# Editing an antibody Fv against the chaperone NapD

NapD is a small bacterial chaperone that assists the maturation of periplasmic nitrate reductase. The site considered here lies mostly on its β-strands, with neighboring loops and a little of a helix at the edges. The binder is an antibody Fv, made of a heavy (VH) and a light (VL) variable domain.

Target sequence: MPIFSYLAIPEKNAVDEMCAELEATPHCEVITADKKEVVILVTDTPDNDTEEKLQQQLKNIKSLQSLSMTFGHADEELTREAQG

Starting design: VH: EVQLQESGPSLVKPSQTLSLTCSVTGDSITKRFWSWIRKFPGNKLEYMGYISPKGKTLYHPSLKSRISITRDTSKNQYYLQLNSVTTEDTATYYCARDLLEYWGQGTSVTVSS VL: DIVLTQSPATLSVTPGDSVSLSCRASQSIIELLHWYQQKSHESPRLLIKYGSDLASGIPSRFSGSGSGTDFTLSINSVETEDFGMYFCQQFFSLPYTFGGGTKLEIK

Predicted starting complex, target first:
Amino acid sequence: MPIFSYLAIPEKNAVDEMCAELEATPHCEVITADKKEVVILVTDTPDNDTEEKLQQQLKNIKSLQSLSMTFGHADEELTREAQG
Amino acid sequence: EVQLQESGPSLVKPSQTLSLTCSVTGDSITKRFWSWIRKFPGNKLEYMGYISPKGKTLYHPSLKSRISITRDTSKNQYYLQLNSVTTEDTATYYCARDLLEYWGQGTSVTVSS
Amino acid sequence: DIVLTQSPATLSVTPGDSVSLSCRASQSIIELLHWYQQKSHESPRLLIKYGSDLASGIPSRFSGSGSGTDFTLSINSVETEDFGMYFCQQFFSLPYTFGGGTKLEIK
Repeated sequence: MPIFSYLAIPEKNAVDEMCAELEATPHCEVITADKKEVVILVTDTPDNDTEEKLQQQLKNIKSLQSLSMTFGHADEELTREAQG
Repeated sequence: EVQLQESGPSLVKPSQTLSLTCSVTGDSITKRFWSWIRKFPGNKLEYMGYISPKGKTLYHPSLKSRISITRDTSKNQYYLQLNSVTTEDTATYYCARDLLEYWGQGTSVTVSS
Repeated sequence: DIVLTQSPATLSVTPGDSVSLSCRASQSIIELLHWYQQKSHESPRLLIKYGSDLASGIPSRFSGSGSGTDFTLSINSVETEDFGMYFCQQFFSLPYTFGGGTKLEIK
């Protein structure tokens, strides 16, 4: 089960739109801070094929400026670092 | 105001399973990330893992063979199970929310024969 | 895992002194760091959010600074209720990690 976390940076003035799109995306959950635009995206997919498809889907979110992977955990081997 | 309260046995024998409950009031456990943290004698803190709004779990690598975090949404509670405990699991156990801004009061667990 | 190194391990002071506690991260965590106070038999109390933001209900004698790898908690004019343990915690990367703590004690 690949699990990754990211610091998600929205496009200008698009934090609410980005969070809504991320939360609507399968296998994605966000943690948002109170008063800061700190958005942490956690992805949890059933297999590597689904993770790869999710990565391509995330790149198509227009309100999302960038994702910086902060943690990568794939299946039982777990710590294969994502290419950053 | 959200409140978290840990409960469970204070003494567990080696090789048994430690089972703890976190009762949450003032917030829904289906809306947030909920974590377990423990503090060892000597003041070392260890993040153990979480359960997410969608029920997905993440565990600290050193614990993943022995740990289970589950929840009961109808009781607004979530749980820690730690299998095959040893005296090195003696600690105060805390539940916490999201980025760890709210903590329970903690419950002290001793693993001893 | 990101290692947080706190120094000093123990700091002995007289009430009224001003002090600084250090937390250094093994890699950049930007500003994604919390500071906690923990007194005996209590749960951690959030003092500083995001490296520098004072948490609700915390006296203004507490302040935080730093970003990247080097963070400082400052207490201006220590009061008797301030003695206890202080921890830093990073939330840049899962699993979250904590510093080893600084014990602030009366001289």

Numbering runs sequentially along each chain and follows no antibody scheme. All structures and binding outcomes here are predictions, with no laboratory measurements behind them.

In the starting model, VH covers target I3, E29, I31, V42 and D44, while VL meets target D34, K36, V38 and T70. Each trial makes an edit to the parent, meaning the best design so far, and is judged against it.

## Trial 1: VH L99W

VH L99, in CDR-H3, rests against target I31, and the edit replaces it with tryptophan. The calculation strongly disfavors the change and yields no reliable binding pose. A likely explanation is that the space beside I31 accommodates leucine but not a broad, rigid indole ring. The starting design remains the parent.

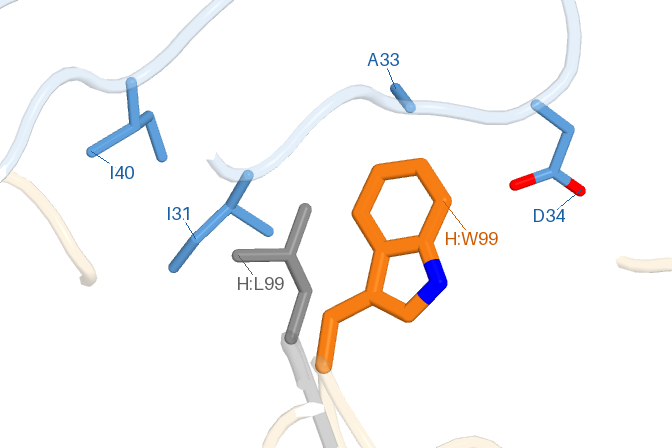
VH L99W laid onto the parent's pose, with the old side chain in gray, the new one in orange and target I31, A33, D34 and I40 in blue. Here and below, any dashes link polar atoms that lie close in one sampled model; some don't hold up in repeat predictions, and the text doesn't count them.

## Trial 2: VH T57V

VH T57, in CDR-H2, only grazes target D44. Valine keeps its branched shape while trading the hydroxyl for a methyl group. Predicted affinity is essentially unchanged, and the edit is not kept.

The valine brushes target A82, and a salt bridge appears elsewhere, between VH K64 and target E77, without any net benefit. The threonine hydroxyl seems to be dispensable.

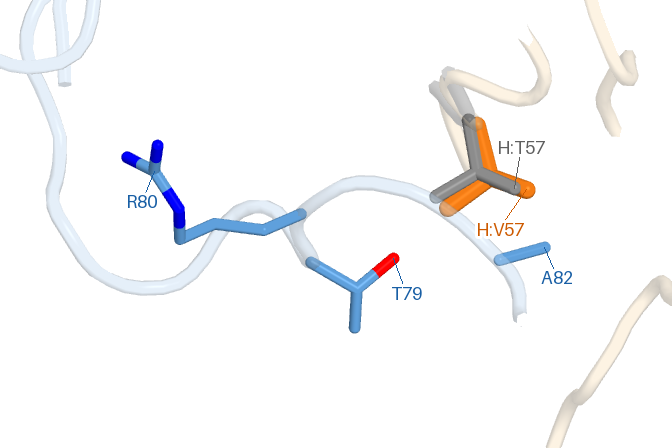
VH T57V with target T79, R80 and A82.

## Trial 3: VH K54Y

VH K54, in CDR-H2, hydrogen-bonds to the backbone of target C28. It also lies against target E29 and bonds to it through its own backbone. Replacing it with tyrosine is computed to be highly unfavorable, so the lysine stays.

The variant cannot be placed on NapD with confidence. Lysine's flexible chain can deliver an amino group to a backbone carbonyl, and its charge suits an acidic neighbor. A stiff, neutral ring probably cannot fill either role.

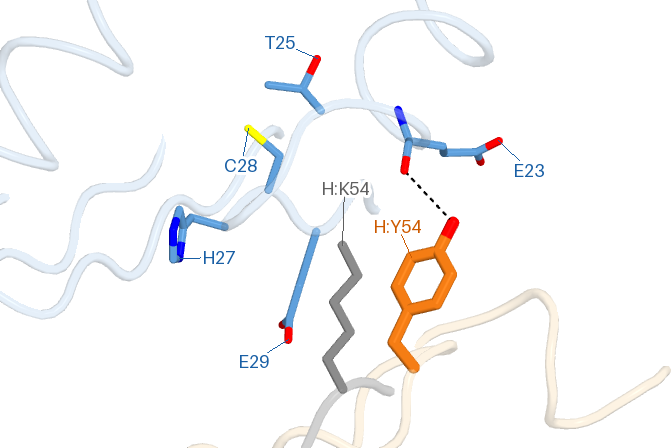
VH K54Y with target E23, T25, H27, C28 and E29.

## Trial 4: VL L94W

VL L94, in CDR-L3, makes light contact with target S5, V42 and F71. With tryptophan in its place, predicted affinity decreases sharply, and the edit is dropped. No dependable pose emerges. Loose contacts need not mean spare room, and the indole may simply be too large to fit against these strands.

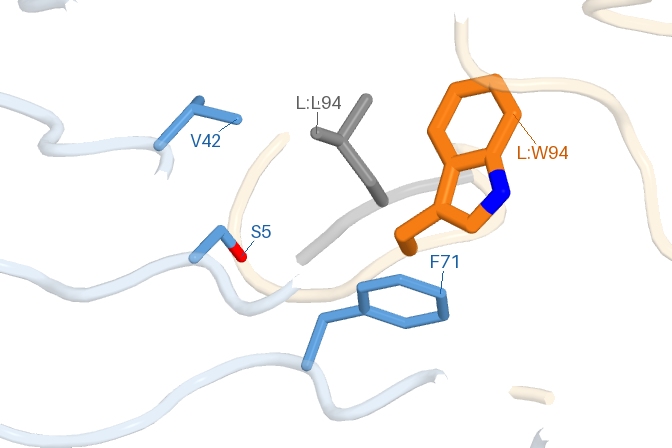
VL L94W laid onto the parent's pose, beside target S5, V42 and F71.

## Trial 5: VH P53G

VH P53 sits in CDR-H2, just within reach of target E29, and the edit turns it into glycine. This is computed to be favorable, and the variant becomes the parent.

The glycine backbone now hydrogen-bonds to E29. Proline has no amide hydrogen to donate, so replacing it supplies a new donor between VH S52 and K54, which both bond to that glutamate in the starting model. The added bond plausibly explains the gain, though glycine's flexibility may also help the loop settle.

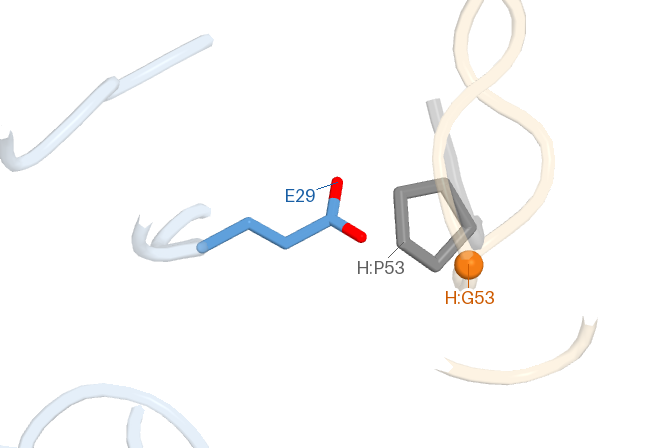
VH P53G next to target E29.

## Trial 6: VH K56R

Farther along CDR-H2, VH K56 leans on target D44 without forming a salt bridge. The edit substitutes arginine, preserving the positive charge. Predicted affinity increases, and VH K56R joins P53G in the parent.

The arginine does form a salt bridge with D44. Its longer reach and flat guanidinium group, which pairs well with a carboxylate, probably allow a geometry that lysine misses.

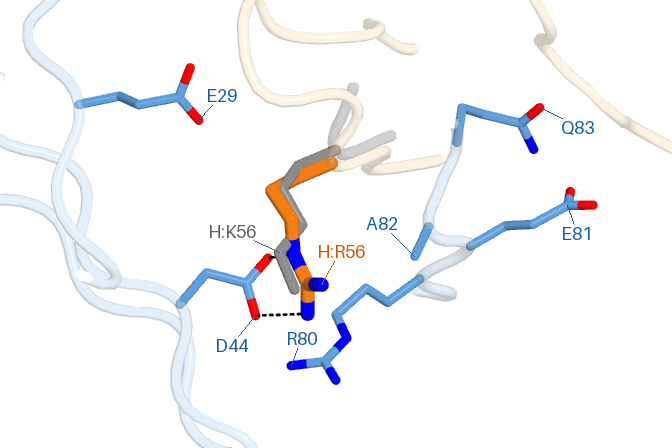
VH K56R with target E29, D44 and R80 through Q83.

## Trial 7: VH L58M

In the current parent, VH L58 of CDR-H2 nestles against target I3 and L78. Methionine is similarly hydrophobic, but unbranched and more flexible. The swap is heavily disfavored by the calculation and is discarded.

The methionine only skims I3, and the pose shifts. The bond from VH G53 to target E29 disappears, as does the contact between VH D98 and target I31. A close approach of like charges, VH E101 and target D34, is relieved, but evidently does not compensate. Leucine's shape may help seat the whole Fv.

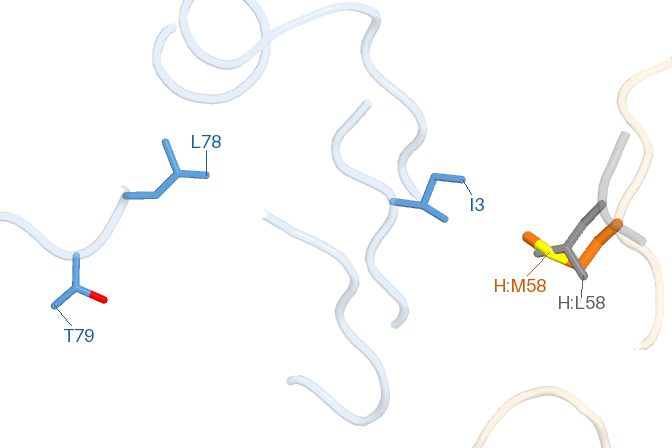
VH L58M with target I3, L78 and T79.

## Trial 8: VH D98K

VH D98, in CDR-H3, lies against target I31. Lysine reverses its charge and lengthens the side chain. Predicted affinity decreases greatly, leaving the parent as it is.

The model finds no convincing pose. A contact with nonpolar I31 does not explain a charge preference, so the cause is uncertain. The short aspartate may fit better or help hold the loop in shape.

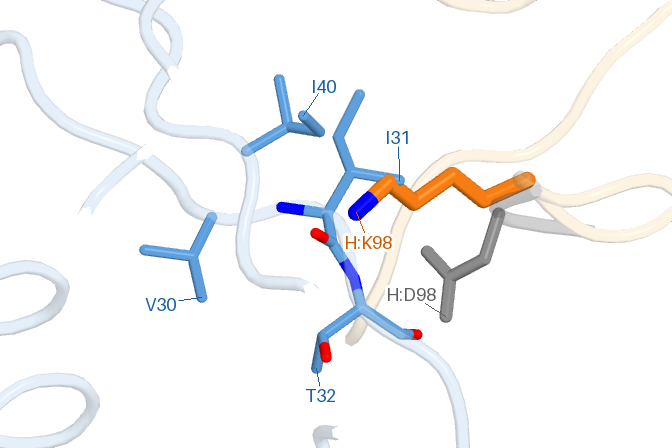
VH D98K laid onto the parent's pose, near target V30, I31, T32 and I40.

## Trial 9: VH L58H

This edit puts histidine in place of VH L58, the leucine touching target I3 and L78. It is computed to be very unfavorable, with no trustworthy pose, and the leucine is retained.

A flat, polar ring is probably a poor partner for these aliphatic side chains. Together with the methionine result, this suggests that the position needs a particular shape and that hydrophobicity alone is not enough.

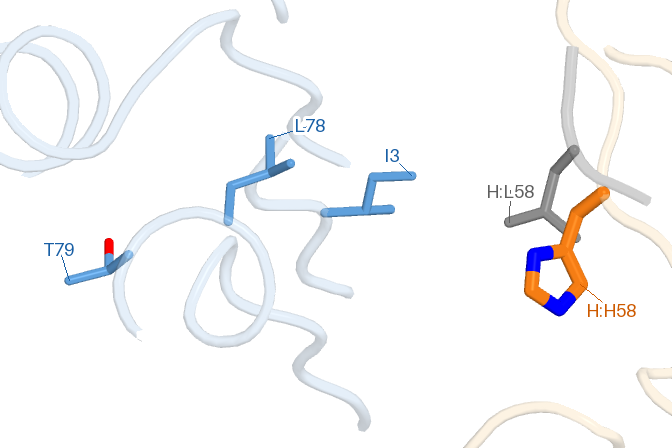
VH L58H with target I3, L78 and T79.

## Trial 10: VH F33Y

VH F33, in CDR-H1, spreads across target E29, V30, I31 and V42. Tyrosine adds just a hydroxyl to the tip of the ring. The calculation strongly disfavors it, and the parent keeps phenylalanine.

No binding arrangement is predicted with confidence. On this largely nonpolar patch, the hydroxyl may crowd its neighbors or be buried without a hydrogen-bond partner.

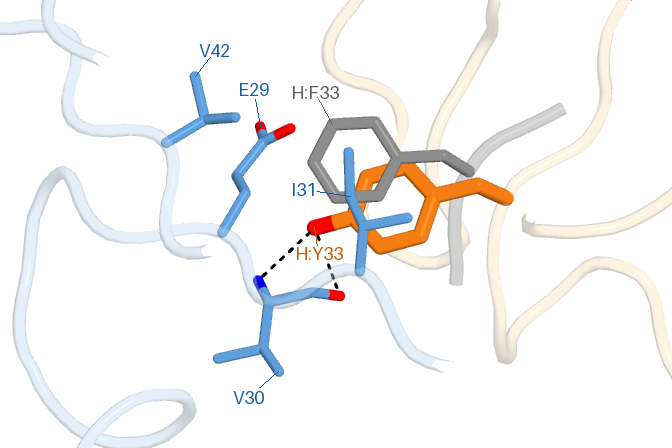
VH F33Y with target E29, V30, I31 and V42.

## Trial 11: VH R56I

VH R56, which forms the salt bridge with target D44, is changed to isoleucine. Predicted affinity decreases steeply and the pose becomes uncertain, so arginine stays.

A short, uncharged side chain cannot pair with the aspartate. The computed order at this position, arginine over lysine and far over isoleucine, is consistent with a preference for a positive group that reaches D44.

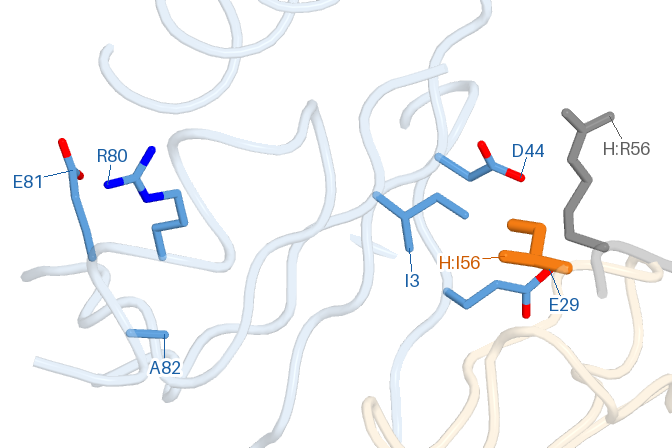
VH R56I with target I3, E29, D44 and R80 through A82.

## Trial 12: VH T57S

VH T57 now makes glancing contact with E81, A82 and Q83, near the target's C-terminus. Serine keeps its hydroxyl and removes its methyl group. The edit is computed to be strongly unfavorable and is set aside.

There is no reliable pose, and such faint contacts do not account for so large an effect. Since valine is tolerated, albeit in an earlier parent, a β-branched side chain here may support the conformation of CDR-H2.

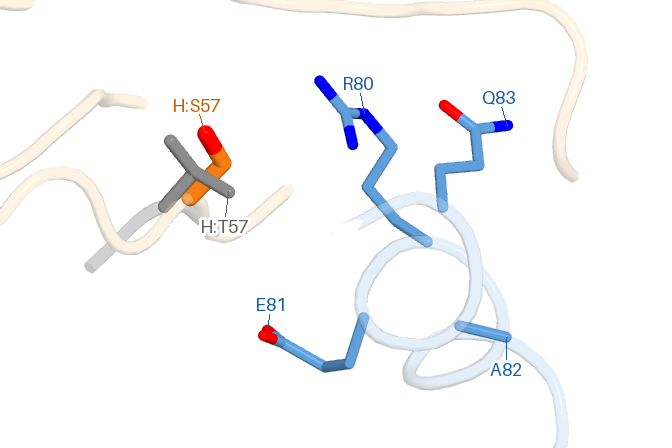
VH T57S with target R80, E81, A82 and Q83.

## Trial 13: VL S93A

VL S93, in CDR-L3, sits against target F71 in this parent. Alanine removes its hydroxyl. The calculation finds the edit about neutral, and it is not carried forward.

The alanine has only a marginal contact with target T70. Neither the serine hydroxyl nor its contact with F71 appears to contribute much.

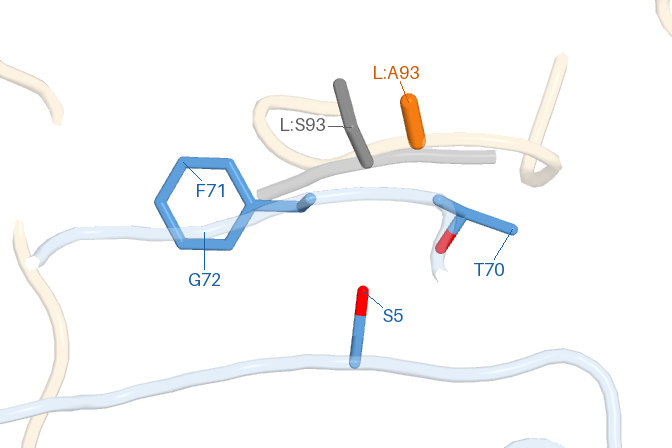
VL S93A with target S5, T70, F71 and G72.

## Trial 14: VL L94W

Tryptophan replaces VL L94 in a parent that now carries VH P53G/K56R and has this leucine pressed against target F71. As in trial 4, the edit is heavily disfavored by the calculation, and the parent stands.

Again no credible pose results. The same outcome in both backgrounds strengthens the inference that tryptophan is too bulky here.

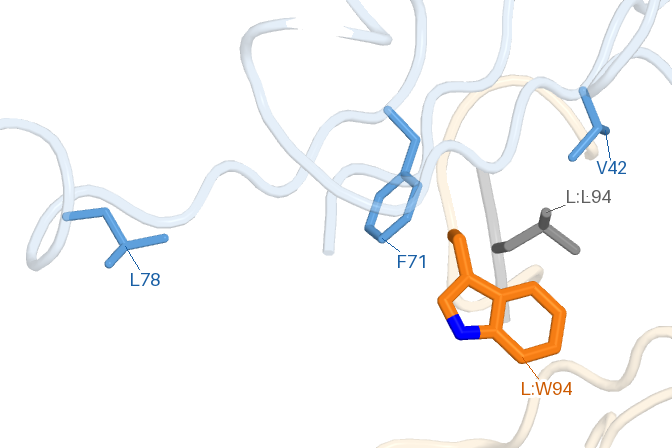
VL L94W with target V42, F71 and L78.

## Trial 15: VL P95L

VL P95, also in CDR-L3, lightly touches target L78. The edit exchanges it for leucine. Predicted affinity increases, and this variant becomes the parent.

The leucine packs against target F71, and the pose shifts. New contacts join VH L58 to target F71, VL Y50 to target A33, and VL L94 to target S5. Meanwhile, VH R32 and R97 lose salt bridges with target D34, and VH F33 loses contact with target V30. Better nonpolar packing around F71 probably outweighs those losses, and freeing the backbone from proline may contribute.

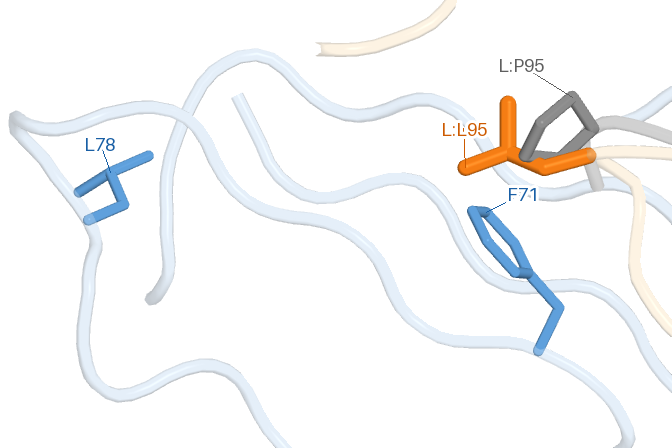
VL P95L with target F71 and L78.

## Trial 16: VL Y50M

VL Y50, in CDR-L2, rests on the target's loop residues A33 and V38. Methionine replaces its ring with a flexible chain. Predicted affinity holds about level, so the parent keeps tyrosine.

The methionine contacts target E37 and V38 in a shifted pose. Target D34 gains a salt bridge with VH R97 and a hydrogen bond with VH Y102, while VH L99 meets target A33. In exchange, VH K54 loses its bond to the backbone of target T25, and VL L32 leaves target V38. The gains and losses appear to cancel.

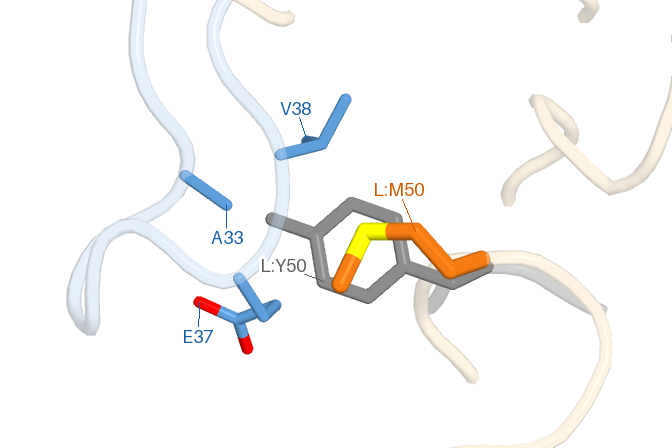
VL Y50M with target A33, E37 and V38.

## The resulting design: VH P53G/K56R and VL P95L

The best design is the one from trial 15, combining VH P53G/K56R with VL P95L. The calculation favors it over the start by a wide margin and models its interface with confidence.

Final design: VH: EVQLQESGPSLVKPSQTLSLTCSVTGDSITKRFWSWIRKFPGNKLEYMGYISGKGRTLYHPSLKSRISITRDTSKNQYYLQLNSVTTEDTATYYCARDLLEYWGQGTSVTVSS VL: DIVLTQSPATLSVTPGDSVSLSCRASQSIIELLHWYQQKSHESPRLLIKYGSDLASGIPSRFSGSGSGTDFTLSINSVETEDFGMYFCQQFFSLLYTFGGGTKLEIK

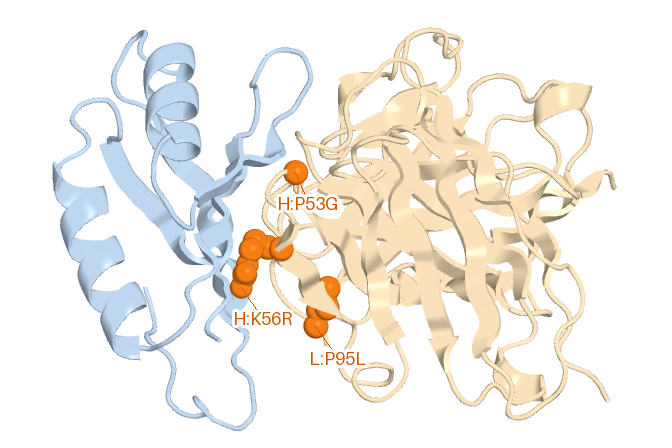
The whole final complex, with NapD in pale blue, the Fv in pale orange and the side chains that differ from the start as orange spheres.

## What NapD wants from a binder

At the target's acidic residues, the predictions favor well-placed hydrogen-bond donors and positive charges from CDR-H2. Target E29 takes bonds from VH S52 and the backbones of VH G53 and K54, while target D44 pairs with VH R56. The flexible VH K54 also reaches the target backbone at E23, T25 and C28.

On the nonpolar parts of the strands, they favor hydrophobic side chains of the appropriate size and shape. VH F33 covers target I31 and V42, with VH D98 and L99 also resting on I31. Leucines at VH 58, VL 94 and VL 95 gather around target F71, and VL F92 holds the adjacent target T70 through packing and a backbone hydrogen bond. VL 50 and VL 93 are more forgiving, tolerating methionine and alanine respectively.

The predictions argue against tryptophan at VH 99 or VL 94, a ring hydroxyl at VH 33, and methionine or histidine at VH 58. They also disfavor the uncharged replacements tried at VH 54 and 56, lysine at VH 98, and losing the β-branch at VH 57. A chemically conservative edit is not necessarily a safe one on this surface, where the computed gains accompany closer pairing with target E29 and D44 and fuller packing around target F71.